# Reshaping a nanobody against an Rha family regulator

An exposed helical leucine stands out at this site, with side chains from CDR1, CDR2 and CDR3 of a nanobody converging on it. It belongs to our target, an Rha family transcriptional regulator from Aquitalea sp. USM4, or possibly just one domain of that protein.

Target sequence: MEPIDKAISLAGNPTRLAKLVGLSQPTVRAWKLREKRIEADNVLKVSAALGYQVTPHELRPDIYPFETDAIPHEFREVLKEGK

Starting nanobody: QVQLVESGGGSVQAGGSLRLSCAASGNTSSIYTMGWFRQAPGKEREGVAALETLRGTTYYADSVKGRFTVSLDNAKNTVYLQMNSLKPEDTALYYCAAVNSILGNRALPERLYKYWGQGTQVTVSA

This is the structural model for those sequences.
Amino acid sequence: MEPIDKAISLAGNPTRLAKLVGLSQPTVRAWKLREKRIEADNVLKVSAALGYQVTPHELRPDIYPFETDAIPHEFREVLKEGK
Amino acid sequence: QVQLVESGGGSVQAGGSLRLSCAASGNTSSIYTMGWFRQAPGKEREGVAALETLRGTTYYADSVKGRFTVSLDNAKNTVYLQMNSLKPEDTALYYCAAVNSILGNRALPERLYKYWGQGTQVTVSA
Repeated sequence: MEPIDKAISLAGNPTRLAKLVGLSQPTVRAWKLREKRIEADNVLKVSAALGYQVTPHELRPDIYPFETDAIPHEFREVLKEGK
Repeated sequence: QVQLVESGGGSVQAGGSLRLSCAASGNTSSIYTMGWFRQAPGKEREGVAALETLRGTTYYADSVKGRFTVSLDNAKNTVYLQMNSLKPEDTALYYCAAVNSILGNRALPERLYKYWGQGTQVTVSA
């Protein structure tokens, strides 16, 4: 499953993901349809709202090259245990 | 910031019921998980029940499944814990907690919760 599809699924649908991060549904739909890549500004918002179940690295590895980039310490421990 | 205020605690005989309330106020629009925790004297605080505010998904500790129900009133920003078939071992200080993330199956451990209420006492006599 592609990271953006996982993010949408965790939120429930594109409309709910948009609500979680304060964006329009068309913006998220454009990500789902691969019409646009998720913007750098929005990677951190999406990842944080989902408790880093989709990481900044997964969403934009070109910006966040390491698996734990931009993940707070407390979430790193939980993600390690959840594997 | 977010404030959480618990109410509804009290004393009840075993087999009885209580309903706890947790009213959230302040910057609540980004609260995505709310949970109930309890701490008995001399024990570590433990997760009891949790709810995701957008999807309505609920999580329960094994010790309370079938007896406790967590629910949300979106209009009032209030989460409830309906506690039925109470046992003396349910005696504890009950806390409400909240966080700005969906936690999934990590909703019962307390480590990720950011905002905490002051607690409300529940006492179940034999």

Numbering is sequential along each chain, with no antibody scheme. That leucine is target L20, and the nanobody's CDR3 also reaches target A48 to Q53 and the helix carrying target F75 and V78. All structures and binding effects here are computed, not measured. Each variant is made from the best one so far, the working design.

## 1. L112M

In CDR3, L112 rests against target E74, F75 and V78. What L112M does, basically, is reduce predicted binding, so leucine stays. The model cannot place this variant reliably, leaving no contacts to inspect. Flexible methionine may fit less snugly.

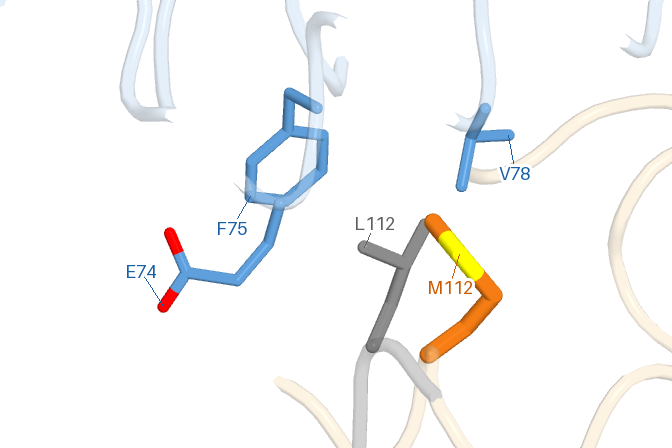
L112M beside target E74, F75 and V78, with the old side chain gray, the new one orange and target residues blue. Only one of the repeated predictions is pictured each time, with dashes for its possible hydrogen bonds; the text goes by what most predictions agree on, which may be fewer bonds.

## 2. Y32L and P109R

Y32 in CDR1 lies on target L20 and hydrogen-bonds to its backbone, while P109 in CDR3 makes no consistent contact. The verdict on the pair is a predicted gain, and both substitutions enter the working design.

L32 gives up the hydrogen bond but covers target L20 and A49, and R109 forms a salt bridge with target E81. Binder L103 also settles onto target F75. Either substitution could be responsible.

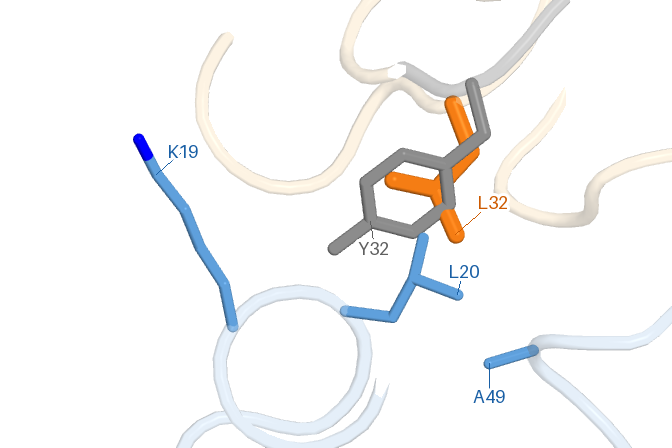
Y32L near target K19, L20 and A49.

## 3. I102R

I102 in CDR3 sits against target L50 and makes backbone-to-backbone hydrogen bonds with target A49 and G51. Against the working design, I102R loses heavily on predicted affinity and is dropped. No trustworthy pose emerges, but a long, charged side chain probably suits this nonpolar spot badly and may disturb the backbone pairing.

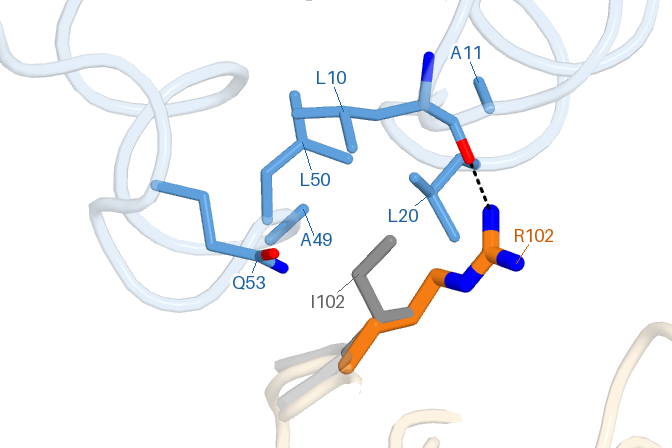
I102R among target L20, A49, L50 and Q53.

## 4. S101H and L103F

On either side of binder I102, S101 hydrogen-bonds to the backbone of target A48 and L103 leans on target F75. What these substitutions do together is sharply reduce predicted binding, and neither is kept. The pose is again uncertain. Both add bulk to a closely fitted stretch, so crowding is plausible, though I cannot say at which position.

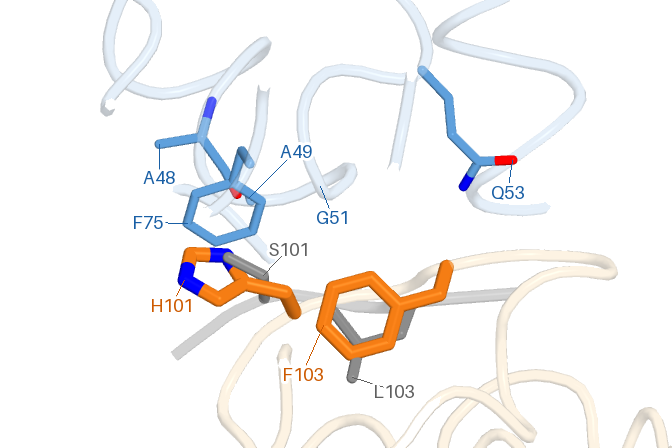
S101H and L103F near target A48, A49 and F75.

## 5. L32K and N100D

Binder L32 covers target L20 and A49, while N100 in CDR3 only grazes target A48 and A49. The computed verdict is neutral, and the working design stands. K32 meets the same residues, perhaps using its aliphatic stem as a substitute for leucine, and D100 remains marginal.

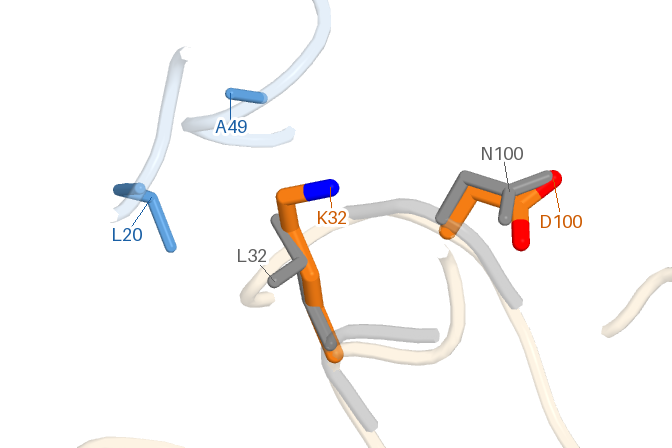
L32K and N100D beside target L20 and A49.

## 6. L32F

Here phenylalanine replaces the same binder leucine over target L20 and A49. The variant roughly ties the working design on predicted affinity, so L32 remains. F32 holds target L20 but loses A49, and binder R111 picks up a salt bridge to target E81. There seems to be room for a ring, with no net benefit.

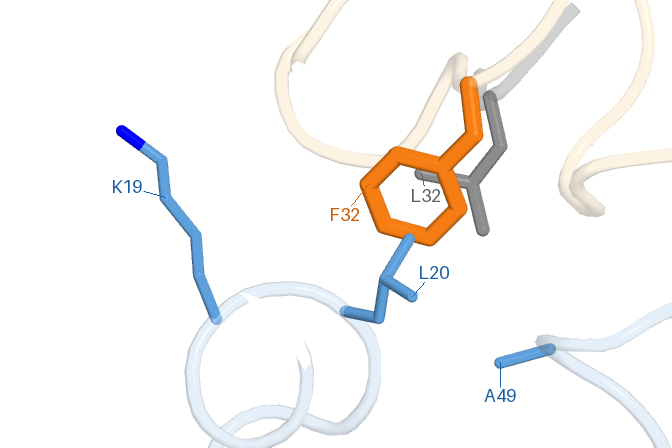
L32F near target K19, L20 and A49.

## 7. R106Y

R106 in CDR3 lies against target V78. What R106Y does is strengthen predicted binding, and it is carried forward. Y106 spans target V78 and L79, and binder R109 now touches V78 too. A broad aromatic face likely covers these hydrophobic side chains better than arginine does.

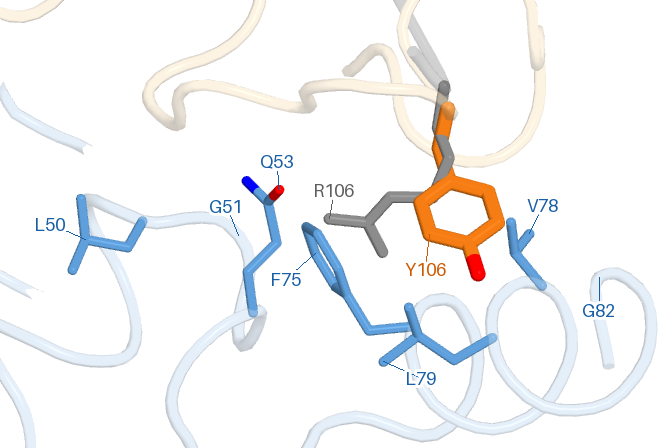
R106Y near target F75, V78 and L79.

## 8. R111Y

R111, further along CDR3, contacts target E77 and V78. The verdict on R111Y is a predicted loss, so arginine stays.

Y111 keeps those neighbours, adds target E74 and hydrogen-bonds to target E81, although binder Y106 slips off target L79. Removing a positive charge among glutamates may cost more than the new contacts repay.

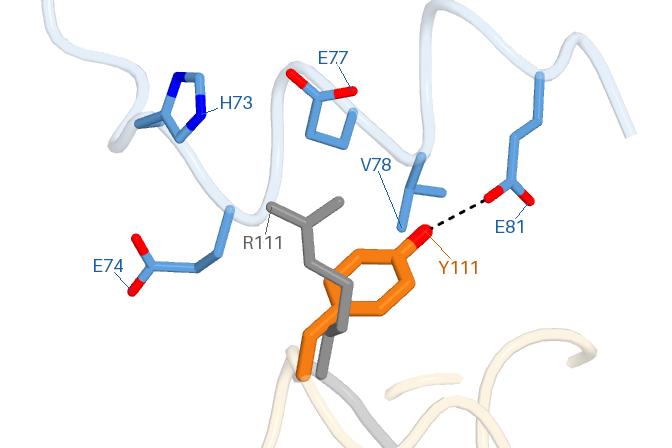
R111Y beside target E74, E77, V78 and E81.

## 9. L54E and R55L

In CDR2, L54 touches target K19 and L20, and R55 hydrogen-bonds to the backbone of target L10. The double variant wins on predicted affinity and becomes the working design.

E54 forms a salt bridge with target K19 while staying on L20, and L55 nestles against target A11, R16 and L20. Trading a positive charge for a negative one should suit this basic helix, and leucine adds nonpolar cover, but their contributions cannot be separated.

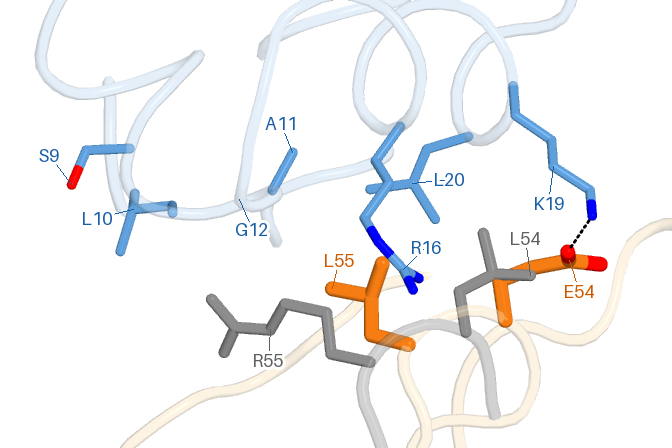
L54E and R55L near target A11, R16, K19 and L20.

## 10. L103H

Binder L103 leans on target F75. What L103H does is cut predicted binding severely, and it is discarded. H103 still reaches F75, but a polar imidazole is probably a poorer partner for that ring. The effects extend to CDR2, where E54 loses its salt bridge to target K19 and its contact with target L20.

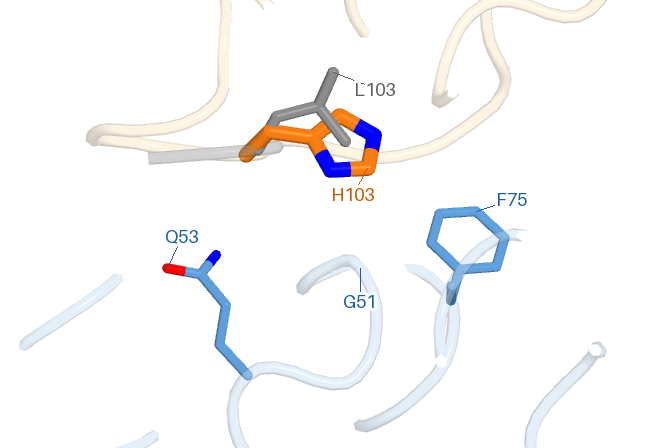
L103H near target G51, Q53 and F75.

## 11. G104S

G104 in CDR3 just brushes target Q53. For G104S the computed verdict is a gain, and serine joins the working design. S104 hydrogen-bonds to Q53, and binder S101 now contacts target F75. The new bond is the likely reason, perhaps helped by a less flexible loop.

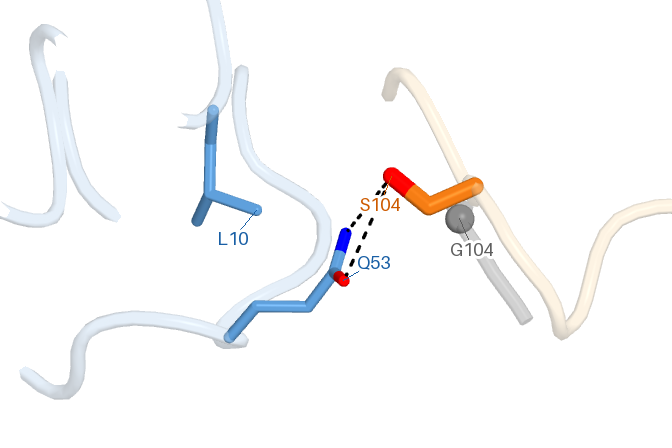
G104S near target L10 and Q53.

## 12. L55T

Binder L55 currently rests on target R16 and L20. Against the working design, L55T loses on predicted affinity, so leucine is retained. T55 touches R16 but no longer L20, and binder I102 comes away from target L50. Threonine appears too short and polar to complete the hydrophobic cover.

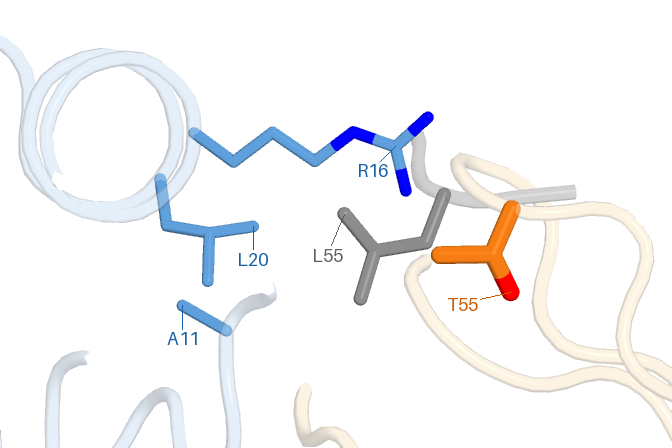
L55T beside target A11, R16 and L20.

## 13. L112F

Binder L112 still sits against target E74, F75 and V78. What phenylalanine does here is weaken predicted binding drastically, and it is set aside.

F112 keeps target F75 and V78 but loses E74. Binder I102 also loses its backbone bond to target G51, and binder Y106 leaves target L79. The ring may push CDR3 out of position. Taken with methionine, this suggests that shape matters as well as hydrophobicity.

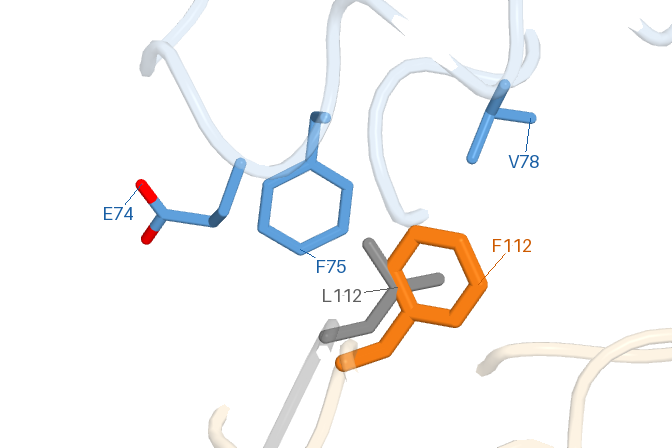
L112F against target E74, F75 and V78.

## 14. S104G and L112I

Binder S104 hydrogen-bonds to target Q53, and binder L112 contacts target E74, F75 and V78. The verdict on changing both is a predicted loss, and neither is adopted. G104 gives up the bond, while I112 keeps leucine's neighbours. Undoing the helpful serine could account for the result, so it says little about isoleucine.

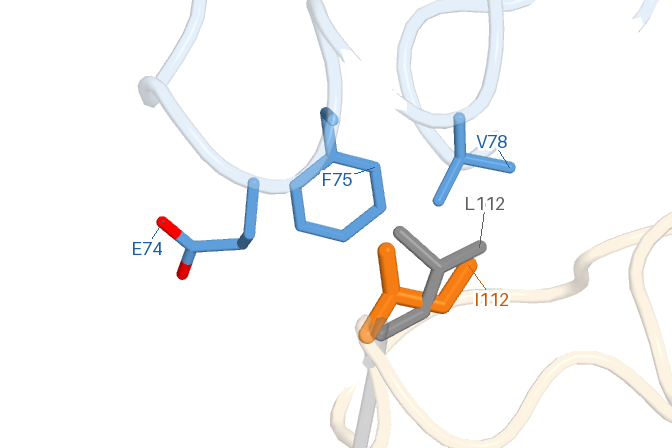
L112I against target E74, F75 and V78.

## 15. L32I

Back in CDR1, L32 covers target L20 and A49. Against the working design, L32I loses on predicted affinity and is not kept. I32 touches the same residues, yet binder E54 and L55 both lose target L20. Since lysine and phenylalanine are tolerated, branching close to the backbone may be the trouble, nudging the neighbouring loop.

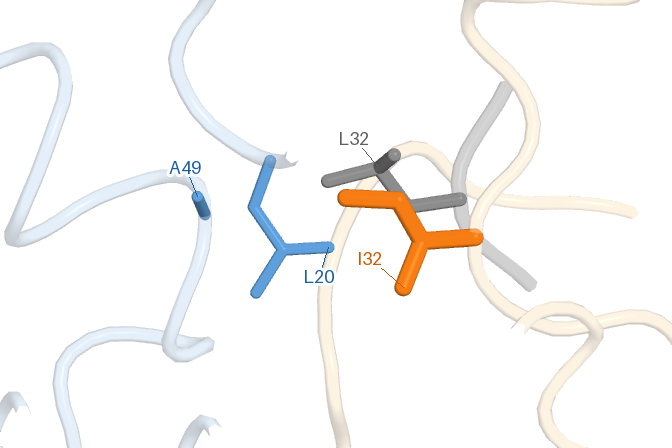
L32I beside target L20 and A49.

## 16. Y106L and R109Y

Binder Y106 lies across target V78, L79 and K83, while binder R109 touches target V78 and pairs with E81. What this combination does is greatly reduce predicted binding, so the working design is unchanged. Both new side chains contact only V78. The tyrosine's reach and the salt bridge vanish together, and the loss cannot be pinned on either alone.

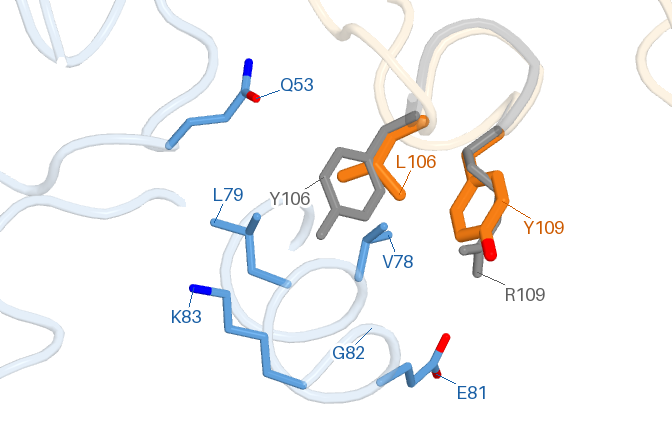
Y106L and R109Y near target V78, L79, E81 and K83.

## 17. R109K

Binder R109 contacts target V78 and forms a salt bridge with target E81. The computed verdict on R109K is essentially neutral, and arginine stays. K109 keeps V78 but loses the bridge. That particular pairing therefore looks dispensable, at least while a positive charge remains near the glutamates.

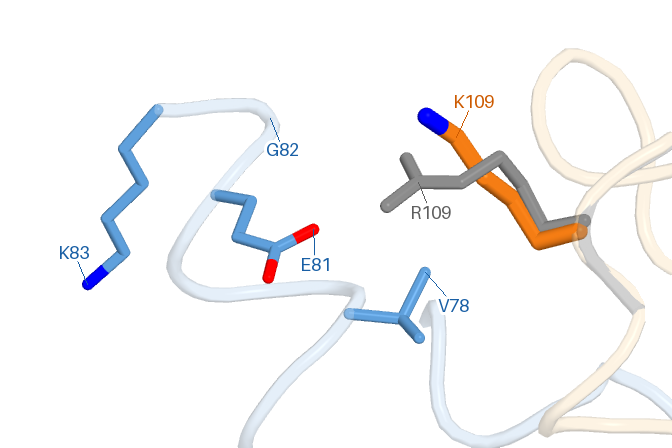
R109K near target V78 and E81.

## The resulting design

The best design carries Y32L, L54E, R55L, G104S, R106Y and P109R. Its predicted binding is far better than the starting nanobody's, and its interface is modelled with confidence.

Final sequence: QVQLVESGGGSVQAGGSLRLSCAASGNTSSILTMGWFRQAPGKEREGVAALETELGTTYYADSVKGRFTVSLDNAKNTVYLQMNSLKPEDTALYYCAAVNSILSNYALRERLYKYWGQGTQVTVSA

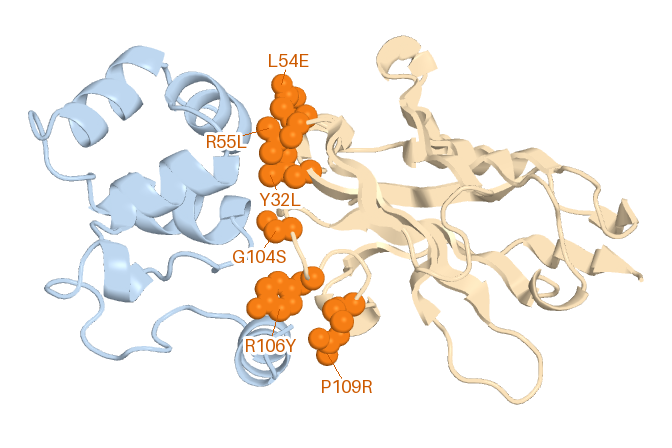
The final complex, with the target pale blue, the binder pale orange and side chains that differ from the start as orange spheres.

## What this target wants from a binder

The predictions favor a closely fitted hydrophobic centre with complementary charges at its edges. Target L20 is covered by binder L32, L55 and I102, with E54 pairing with target K19 alongside. CDR3 does best with small S101 bonded to the backbone of target A48, I102 paired with the target backbone at A49 and G51, and S104 bonded to target Q53.

Along the helix bearing target F75 and V78, they favor leucines at binder 103 and 112 and tyrosine at 106. Positive side chains at binder 109 and 111 suit the nearby target glutamates, with lysine serving about as well as arginine at 109.

They disfavor arginine at binder 102, histidine at 103, enlarging 101 and 103 together, methionine or phenylalanine at 112, threonine at 55, isoleucine at 32 and tyrosine at 111.